The target is a DUF2945 domain-containing protein from Bdellovibrionota, and the sequence used here may be just one domain of it.

Target sequence: MSSNKMYEIGDSIQWNWMGGIIKGEILEIYHQPVTKEIKGKSIKRNGSSEKPAFLVRSEAGNLALKLVTEISRRSNKKSAAT

Starting minibinder, 87 residues: SEKVVRIYFIFEDEKLAEKFYKIFGEKYKKLFEIKGKVVTLRMSLKAFKLLQRVYKKNPKLLDMLENEVIALGSTPVKVTVVEEEED

Predicted structure:
Amino acid sequence: MSSNKMYEIGDSIQWNWMGGIIKGEILEIYHQPVTKEIKGKSIKRNGSSEKPAFLVRSEAGNLALKLVTEISRRSNKKSAAT
Amino acid sequence: SEKVVRIYFIFEDEKLAEKFYKIFGEKYKKLFEIKGKVVTLRMSLKAFKLLQRVYKKNPKLLDMLENEVIALGSTPVKVTVVEEEED
Repeated sequence: MSSNKMYEIGDSIQWNWMGGIIKGEILEIYHQPVTKEIKGKSIKRNGSSEKPAFLVRSEAGNLALKLVTEISRRSNKKSAAT
Repeated sequence: SEKVVRIYFIFEDEKLAEKFYKIFGEKYKKLFEIKGKVVTLRMSLKAFKLLQRVYKKNPKLLDMLENEVIALGSTPVKVTVVEEEED
């Protein structure tokens, strides 16, 4: 169960990969199955109303498709940037 | 018995798993195992903690590793990390 209902385009988020954290932001939100071409490969995620899919961009500029269950928020507690 | 970490790369089909294994597993055969649609990377808990420290010091490295997997066209549909006791 995740707090995914309130995600918006531009949100700072993170996801786990191989025991580490990758940071990024949401570019697009899909409440239905979505297919994107990434690096010349067709990548699909089965988004739905209950479990939306997100096109995300990492801090390094790399694209990925992630379900809501694979991500979490980063900057929703306090802004430290001045 | 010792603690180990297994990282399971679960693929849509066996051909994708085989492609991943050919790229990474054949070079490091002692660490990788393939079975059906799953490629498993095994390491000691100590090695895994060192790897995690490397990720923290070099966050771009982990990002680039996921990107390399995507770019090779052998993208797993799920990656699971499990800590276990092993005899």

The site is made mostly of strands and loops. Target W15, W17 and I22 flank a turn formed by M18, G19 and G20, and nearby lie the stretches from I38 to R45 and from S58 to K66. The binder meets this surface with helices 2 and 3 and strands 1 and 4.

All structures and outcomes here are computed predictions, and real binding may differ. Each mutant carries one substitution in the binder and is compared with the incumbent, the best design up to that point.

## Mutant 1: N67S

What happens when N67, in binder helix 3, becomes serine?

Result: N67S is predicted to be harmless, with no real gain either. The asparagine rests against target N62. Serine keeps that contact and forms hydrogen bonds to target K39 and N62, yet these bring no clear advantage. Either small polar residue seems acceptable, and the incumbent keeps N67.

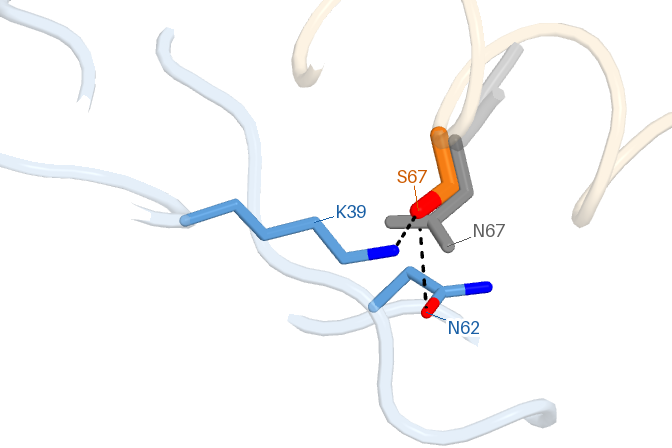
N67S beside target K39 and N62, with the old side chain in gray, the new one in orange and target residues in blue. Only one of the repeated predictions is pictured each time, with dashes for its possible hydrogen bonds; a bond that most other predictions lack is treated as absent in the text.

## Mutant 2: F9W

How does tryptophan compare with phenylalanine at position 9, in binder strand 1?

Result: F9W is a large predicted loss. F9 lies against target M18, a natural pairing of an aromatic ring with a flexible, nonpolar side chain. With tryptophan, the binder can no longer be placed confidently on the target. The fit around the methionine may be too exact for a differently shaped ring. F9 stays.

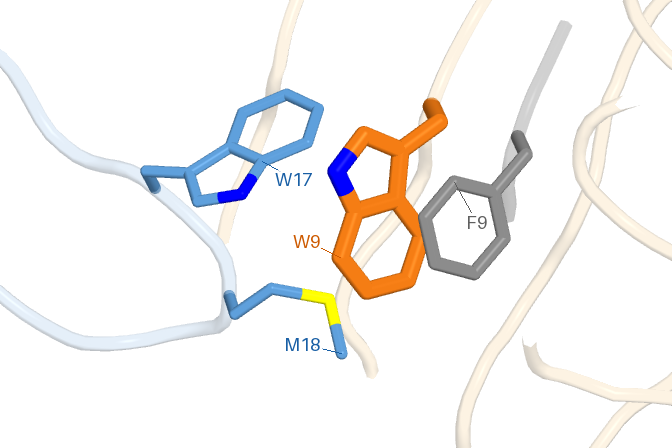
F9W with target W17 and M18.

## Mutant 3: E66R

What does reversing the charge at position 66 of binder helix 3 do?

Result: E66R is expected to hurt badly. The glutamate hydrogen-bonds to target W15 and W17, lies against W17 and I22, and forms a salt bridge with target K66. The mutant has no reliable bound structure. Arginine cannot accept those hydrogen bonds and would bring a positive charge toward the lysine, so losing the carboxylate is the likely cause.

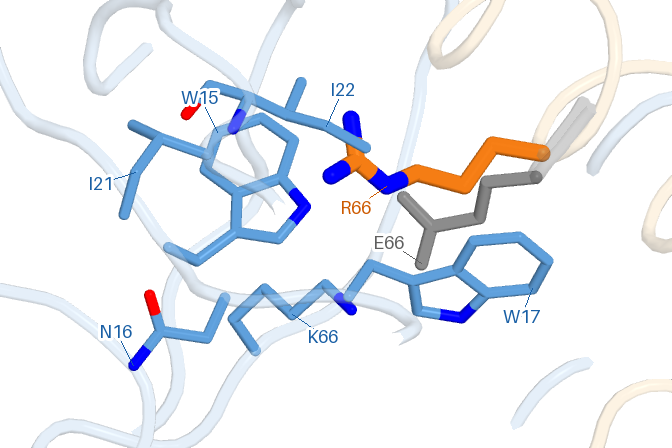
E66R laid onto the earlier design's pose, with target W15, W17, I22 and K66 among the residues shown.

## Mutant 4: F48L

What follows if F48, in binder helix 2, becomes leucine?

Result: F48L is predicted to diminish binding sharply. The phenylalanine covers target G19, and without it the binding arrangement is uncertain. Glycine leaves its backbone exposed, and a broad, flat ring probably covers that surface in a way that leucine does not.

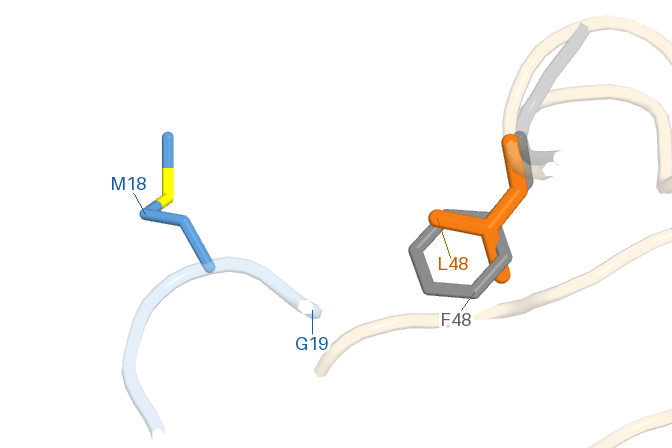
F48L with target M18 and G19.

## Mutant 5: D63V

How does the design respond to valine in place of D63, in binder helix 3?

Result: D63V is predicted to be very harmful. The aspartate hydrogen-bonds to target S58, N62 and the backbone of A60, fitting neatly against a polar turn. Valine's side chain can make none of these bonds, which plausibly explains why no dependable complex emerges.

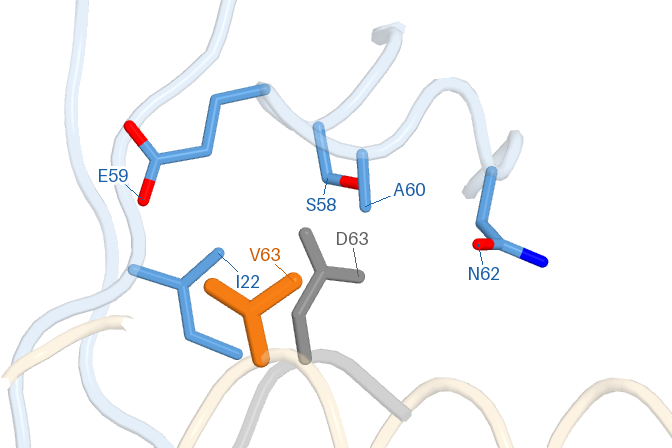
D63V with target I22, S58, E59, A60 and N62.

## Mutant 6: F9S

What is the effect of a small polar residue at binder position 9?

Result: F9S is a heavy predicted loss. Serine removes the ring that meets target M18, and the binder's placement again becomes uncertain. With both a larger and a smaller replacement faring poorly, phenylalanine's particular size and shape appear to matter, whether for the contact or for the binder's own fold.

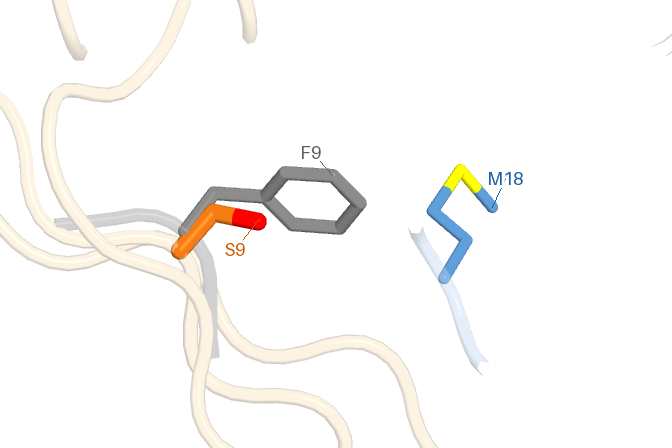
F9S laid onto the earlier design's pose, with target M18.

## Mutant 7: I7V

What comes of shortening I7, in binder strand 1, to valine?

Result: I7V is expected to hurt. Isoleucine sits against target M18, whereas valine, one carbon smaller, hardly reaches it. New contacts elsewhere, including hydrogen bonds from binder E12 to target N46 and from the backbone of binder P76 to target R45, do not compensate. Close nonpolar contact with M18 seems to count for more.

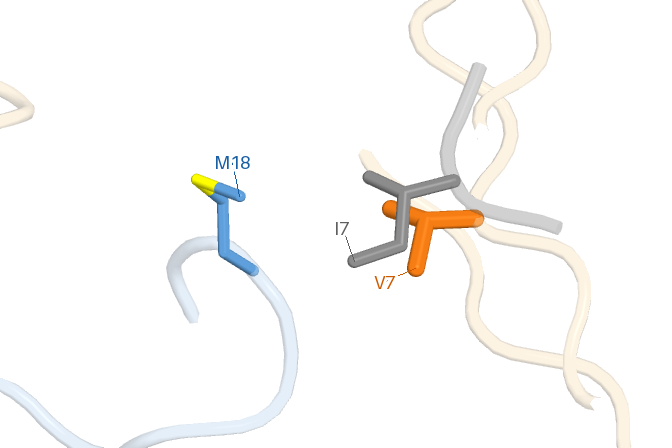
I7V with target M18.

## Mutant 8: L62A

What comes of shortening L62, in binder helix 3, to alanine?

Result: L62A is predicted to boost binding greatly. Leucine touches target W17, G20, I21 and I22, while alanine keeps only G20 and I22. Around it the interface adjusts: binder F9 reaches W17, Y55 hydrogen-bonds to the W17 backbone, and Q52 trades its hydrogen bond to G19 for packing. Binder D63 loses its hold on target A60.

Leucine may have been crowding this spot, with a methyl group being enough to fill it. L62A becomes the incumbent.

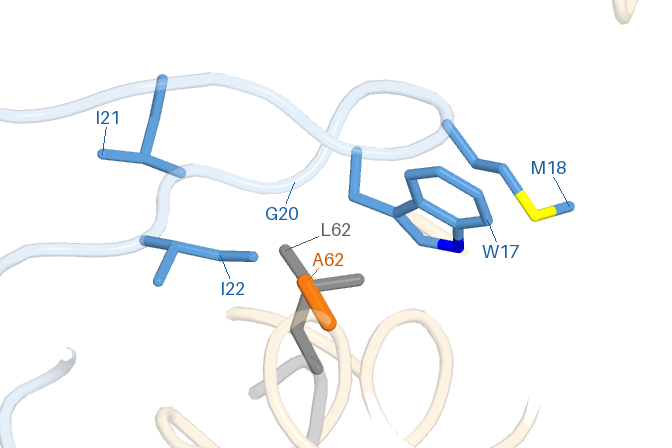
L62A with target W17, M18, G20, I21 and I22.

## Mutant 9: L65Y

How does tyrosine fare in place of L65, in binder helix 3?

Result: L65Y is predicted to be harmful. In the incumbent, the leucine only grazes target W17, and tyrosine gets no better purchase despite its size. The contacts do not explain the loss, though the larger ring may sit less comfortably within the binder. L65 is retained.

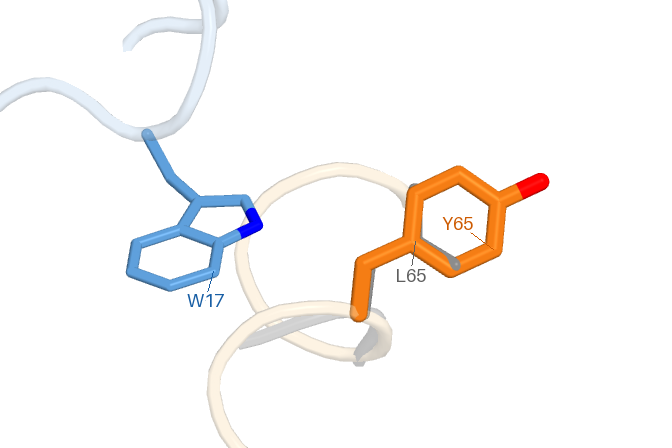
L65Y with target W17.

## Mutant 10: E12V

What happens when E12, in a binder loop, becomes valine?

Result: E12V is a predicted gain. The glutamate merely brushes target N46, and valine is just as lightly engaged with S42 and I43. Elsewhere, binder L16 now meets target K41, F48 meets M18 and L65 settles against W17, while binder F9, Y55 and P76 give up contacts with W17.

The benefit may therefore be indirect, through a small change in how the binder sits. The incumbent is now L62A/E12V.

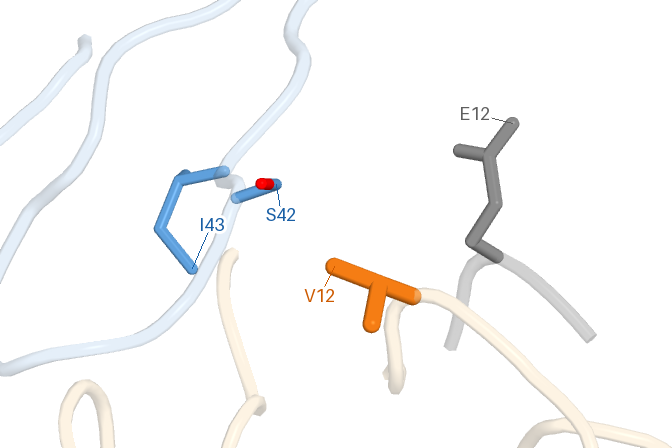
E12V with target S42 and I43, the old binder laid onto the new pose.

## Mutant 11: E66G

What does removing the side chain at binder position 66 do?

Result: E66G is predicted to diminish binding severely. The incumbent's glutamate hydrogen-bonds to target W15, lies against W17 and I22, and pairs with target K66. Glycine supplies none of this, and no trustworthy complex is found. Since it adds neither bulk nor positive charge, the glutamate's own interactions are probably what is missed, although glycine can also weaken a helix.

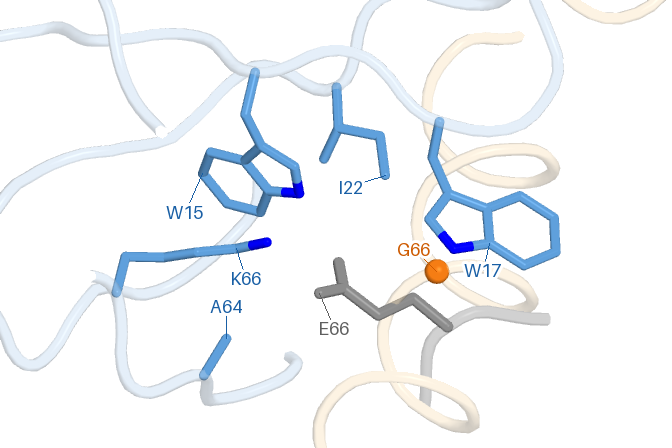
E66G with target W15, W17, I22, A64 and K66.

## Mutant 12: D63E

What is the effect of lengthening binder D63 to glutamate?

Result: D63E is a large predicted loss. Like aspartate, glutamate touches target I22 and hydrogen-bonds to S58 and N62, so the local contacts alone do not account for it. Farther away, binder L16, F48 and Q52 lose packing with target K41, M18 and G19 respectively, while F9, P76 and V79 move onto W17. The longer side chain may keep its bonds only by displacing the binder. Together with D63V, this suggests that both length and polarity matter.

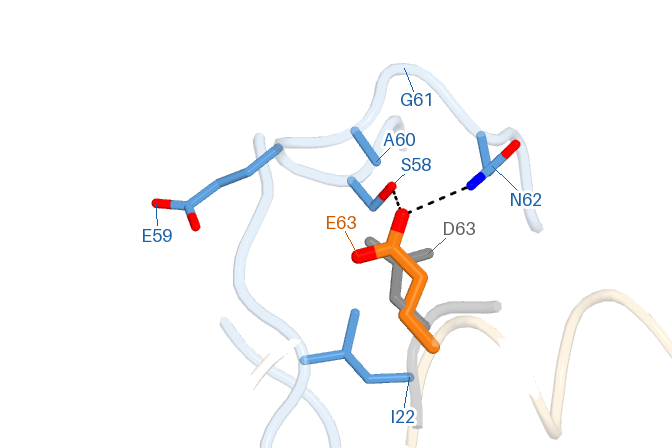
D63E with target I22 and the stretch from S58 to N62.

## Mutant 13: E66Y

How does an aromatic residue perform at binder position 66?

Result: E66Y is expected to hurt a great deal. Tyrosine might seem a match for target W15 and W17, but it cannot reproduce the salt bridge to target K66, and the modelled complex is unreliable. Arginine, glycine and tyrosine all lack the carboxylate, which points to that group as the requirement.

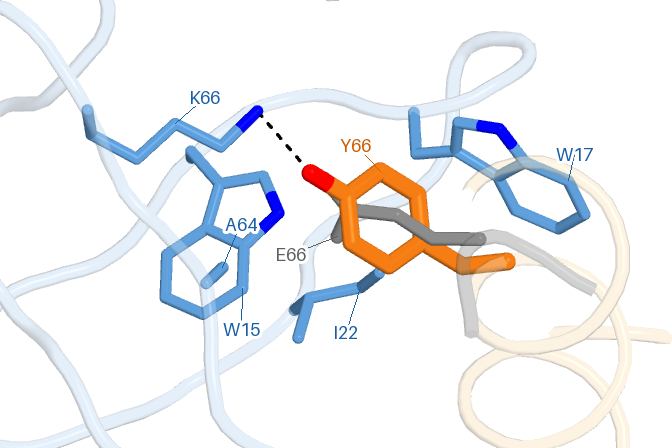
E66Y with target W15, W17, I22, A64 and K66.

## Mutant 14: Y55I

What follows if Y55, in binder helix 2, becomes isoleucine?

Result: Y55I is predicted to be harmful. Tyrosine spans target M18, G19 and G20 and hydrogen-bonds to the M18 backbone, whereas isoleucine retains only the packing against M18. Binder F9 also loses M18, F48 loses G19 and V77 loses W17. A flat ring with a polar tip seems better suited to the turn's exposed backbone.

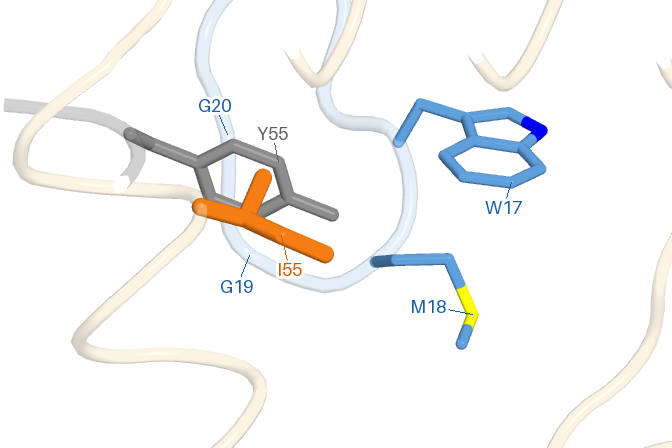
Y55I with target W17, M18, G19 and G20.

## Mutant 15: I70F

How does the design respond to phenylalanine in place of I70, in binder helix 3?

Result: I70F is predicted to diminish binding markedly. Isoleucine nestles among target I38, I43 and A64. Phenylalanine keeps the isoleucines but leaves A64 for K39 and K41, and its backbone hydrogen-bonds to K41. Despite some new contacts elsewhere, binder L16, F48 and Q52 lose the same packing as in D63E. The ring is probably too bulky for this nonpolar hollow.

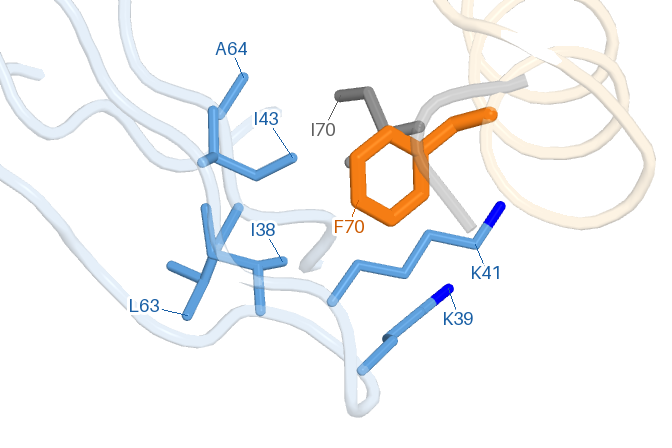
I70F with target I38, K39, K41, I43, L63 and A64.

## Mutant 16: L72F

What happens when L72, also in binder helix 3, becomes phenylalanine?

Result: L72F is a predicted loss. Either side chain makes only glancing contact with target K41, so the direct contacts offer no explanation. Binder L16, F48 and Q52 again lose packing, while F9 and Y55 engage target W17 and D63 packs against N62. The ring may act by nudging the binder's own structure.

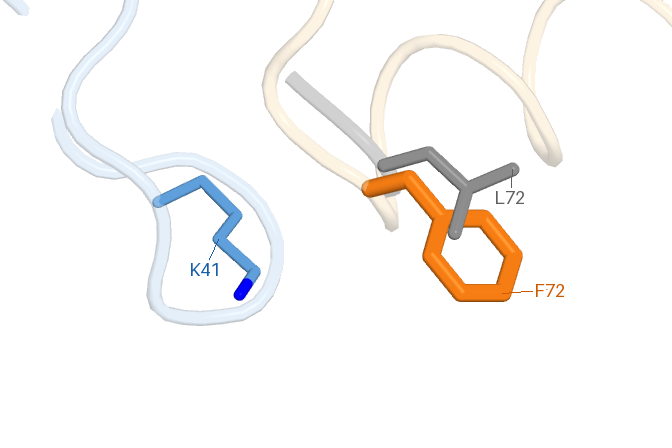
L72F with target K41.

## Mutant 17: F48D

What does an acidic residue do at binder position 48?

Result: F48D is expected to hurt severely. In the incumbent, F48 covers both target M18 and G19. Aspartate offers a charge where the target has no opposite charge to pair with it, and the binder finds no convincing placement. Since nonpolar leucine also fares badly, the missing ring is the likeliest common cause.

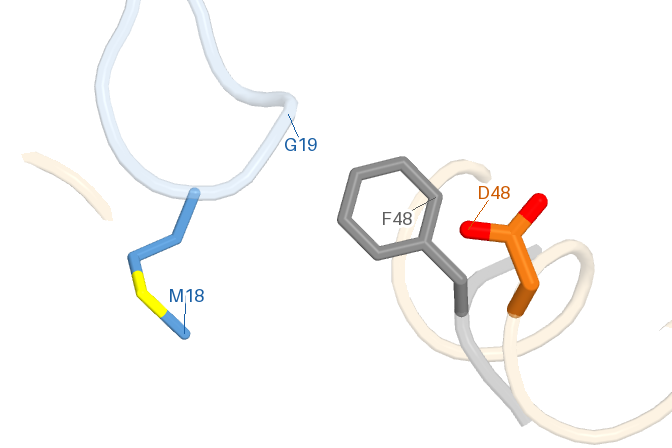
F48D with target M18 and G19.

## Mutant 18: A62G

What comes of shortening binder A62 to glycine?

Result: A62G is a steep predicted loss. Alanine's methyl group rests on target G20 and I22, and without it the complex cannot be modelled with confidence. Glycine probably leaves a gap and may loosen helix 3. The preferred size appears narrow, with leucine too large and glycine too small.

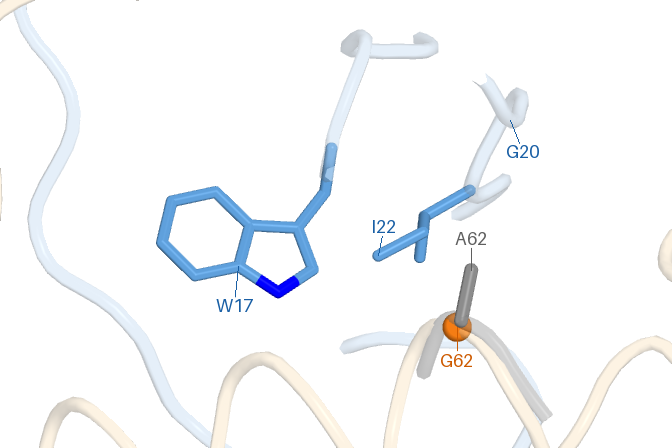
A62G with target W17, G20 and I22.

## Mutant 19: I7N

How does asparagine compare with isoleucine at binder position 7?

Result: I7N is predicted to be very harmful. Asparagine scarcely touches target M18, and the disruption spreads: binder F9 loses M18, and F48 loses both M18 and G19. As with valine, the contact with the methionine fades, and a polar group may also unsettle the surrounding nonpolar cluster.

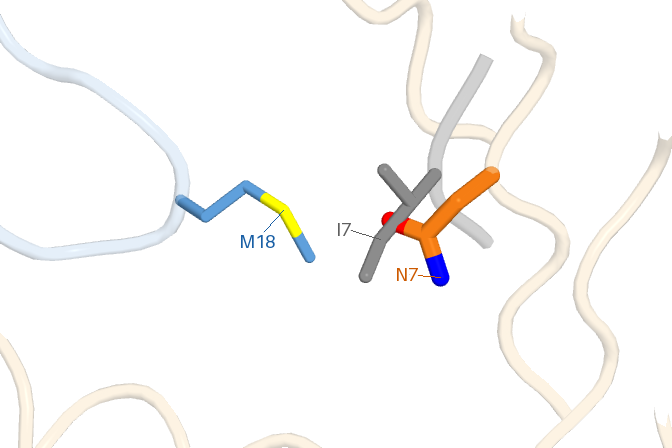
I7N with target M18.

## The overall best design

The best design is L62A/E12V, a large predicted gain over the start, and its interface is modelled with confidence.

Final sequence: SEKVVRIYFIFVDEKLAEKFYKIFGEKYKKLFEIKGKVVTLRMSLKAFKLLQRVYKKNPKLADMLENEVIALGSTPVKVTVVEEEED

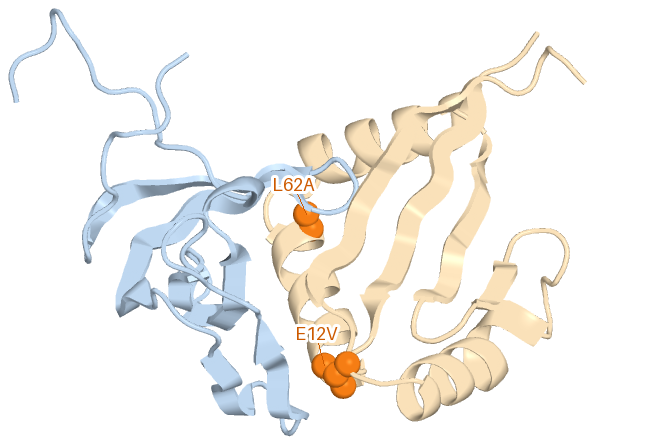
The whole final complex, with the target in pale blue, the binder in pale orange and the side chains that differ from the start as orange spheres.

## What this target wants

The predictions favor a close nonpolar and aromatic enclosure around the target's M18 turn. Binder I7 and F9 meet the methionine, while the rings of F48 and Y55 cover it and the adjoining glycine backbone. Binder V77 and V79 also touch M18, though neither is tested.

On binder helix 3, they favor alanine at 62 against target G20 and I22, aspartate at 63 for target S58 and N62, glutamate at 66 for target W15 and K66, and isoleucine at 70 among target I38, I43 and A64. Binder position 67 accepts asparagine or serine, and valine is preferred to glutamate at 12, perhaps indirectly.

They argue against removing or resizing the acids at binder positions 63 and 66, putting polar residues at 7, 9 or 48, using glycine at 62, and introducing larger rings at 9, 65, 70 or 72. At this site, side chains of well-matched size and chemistry are expected to help more than added bulk.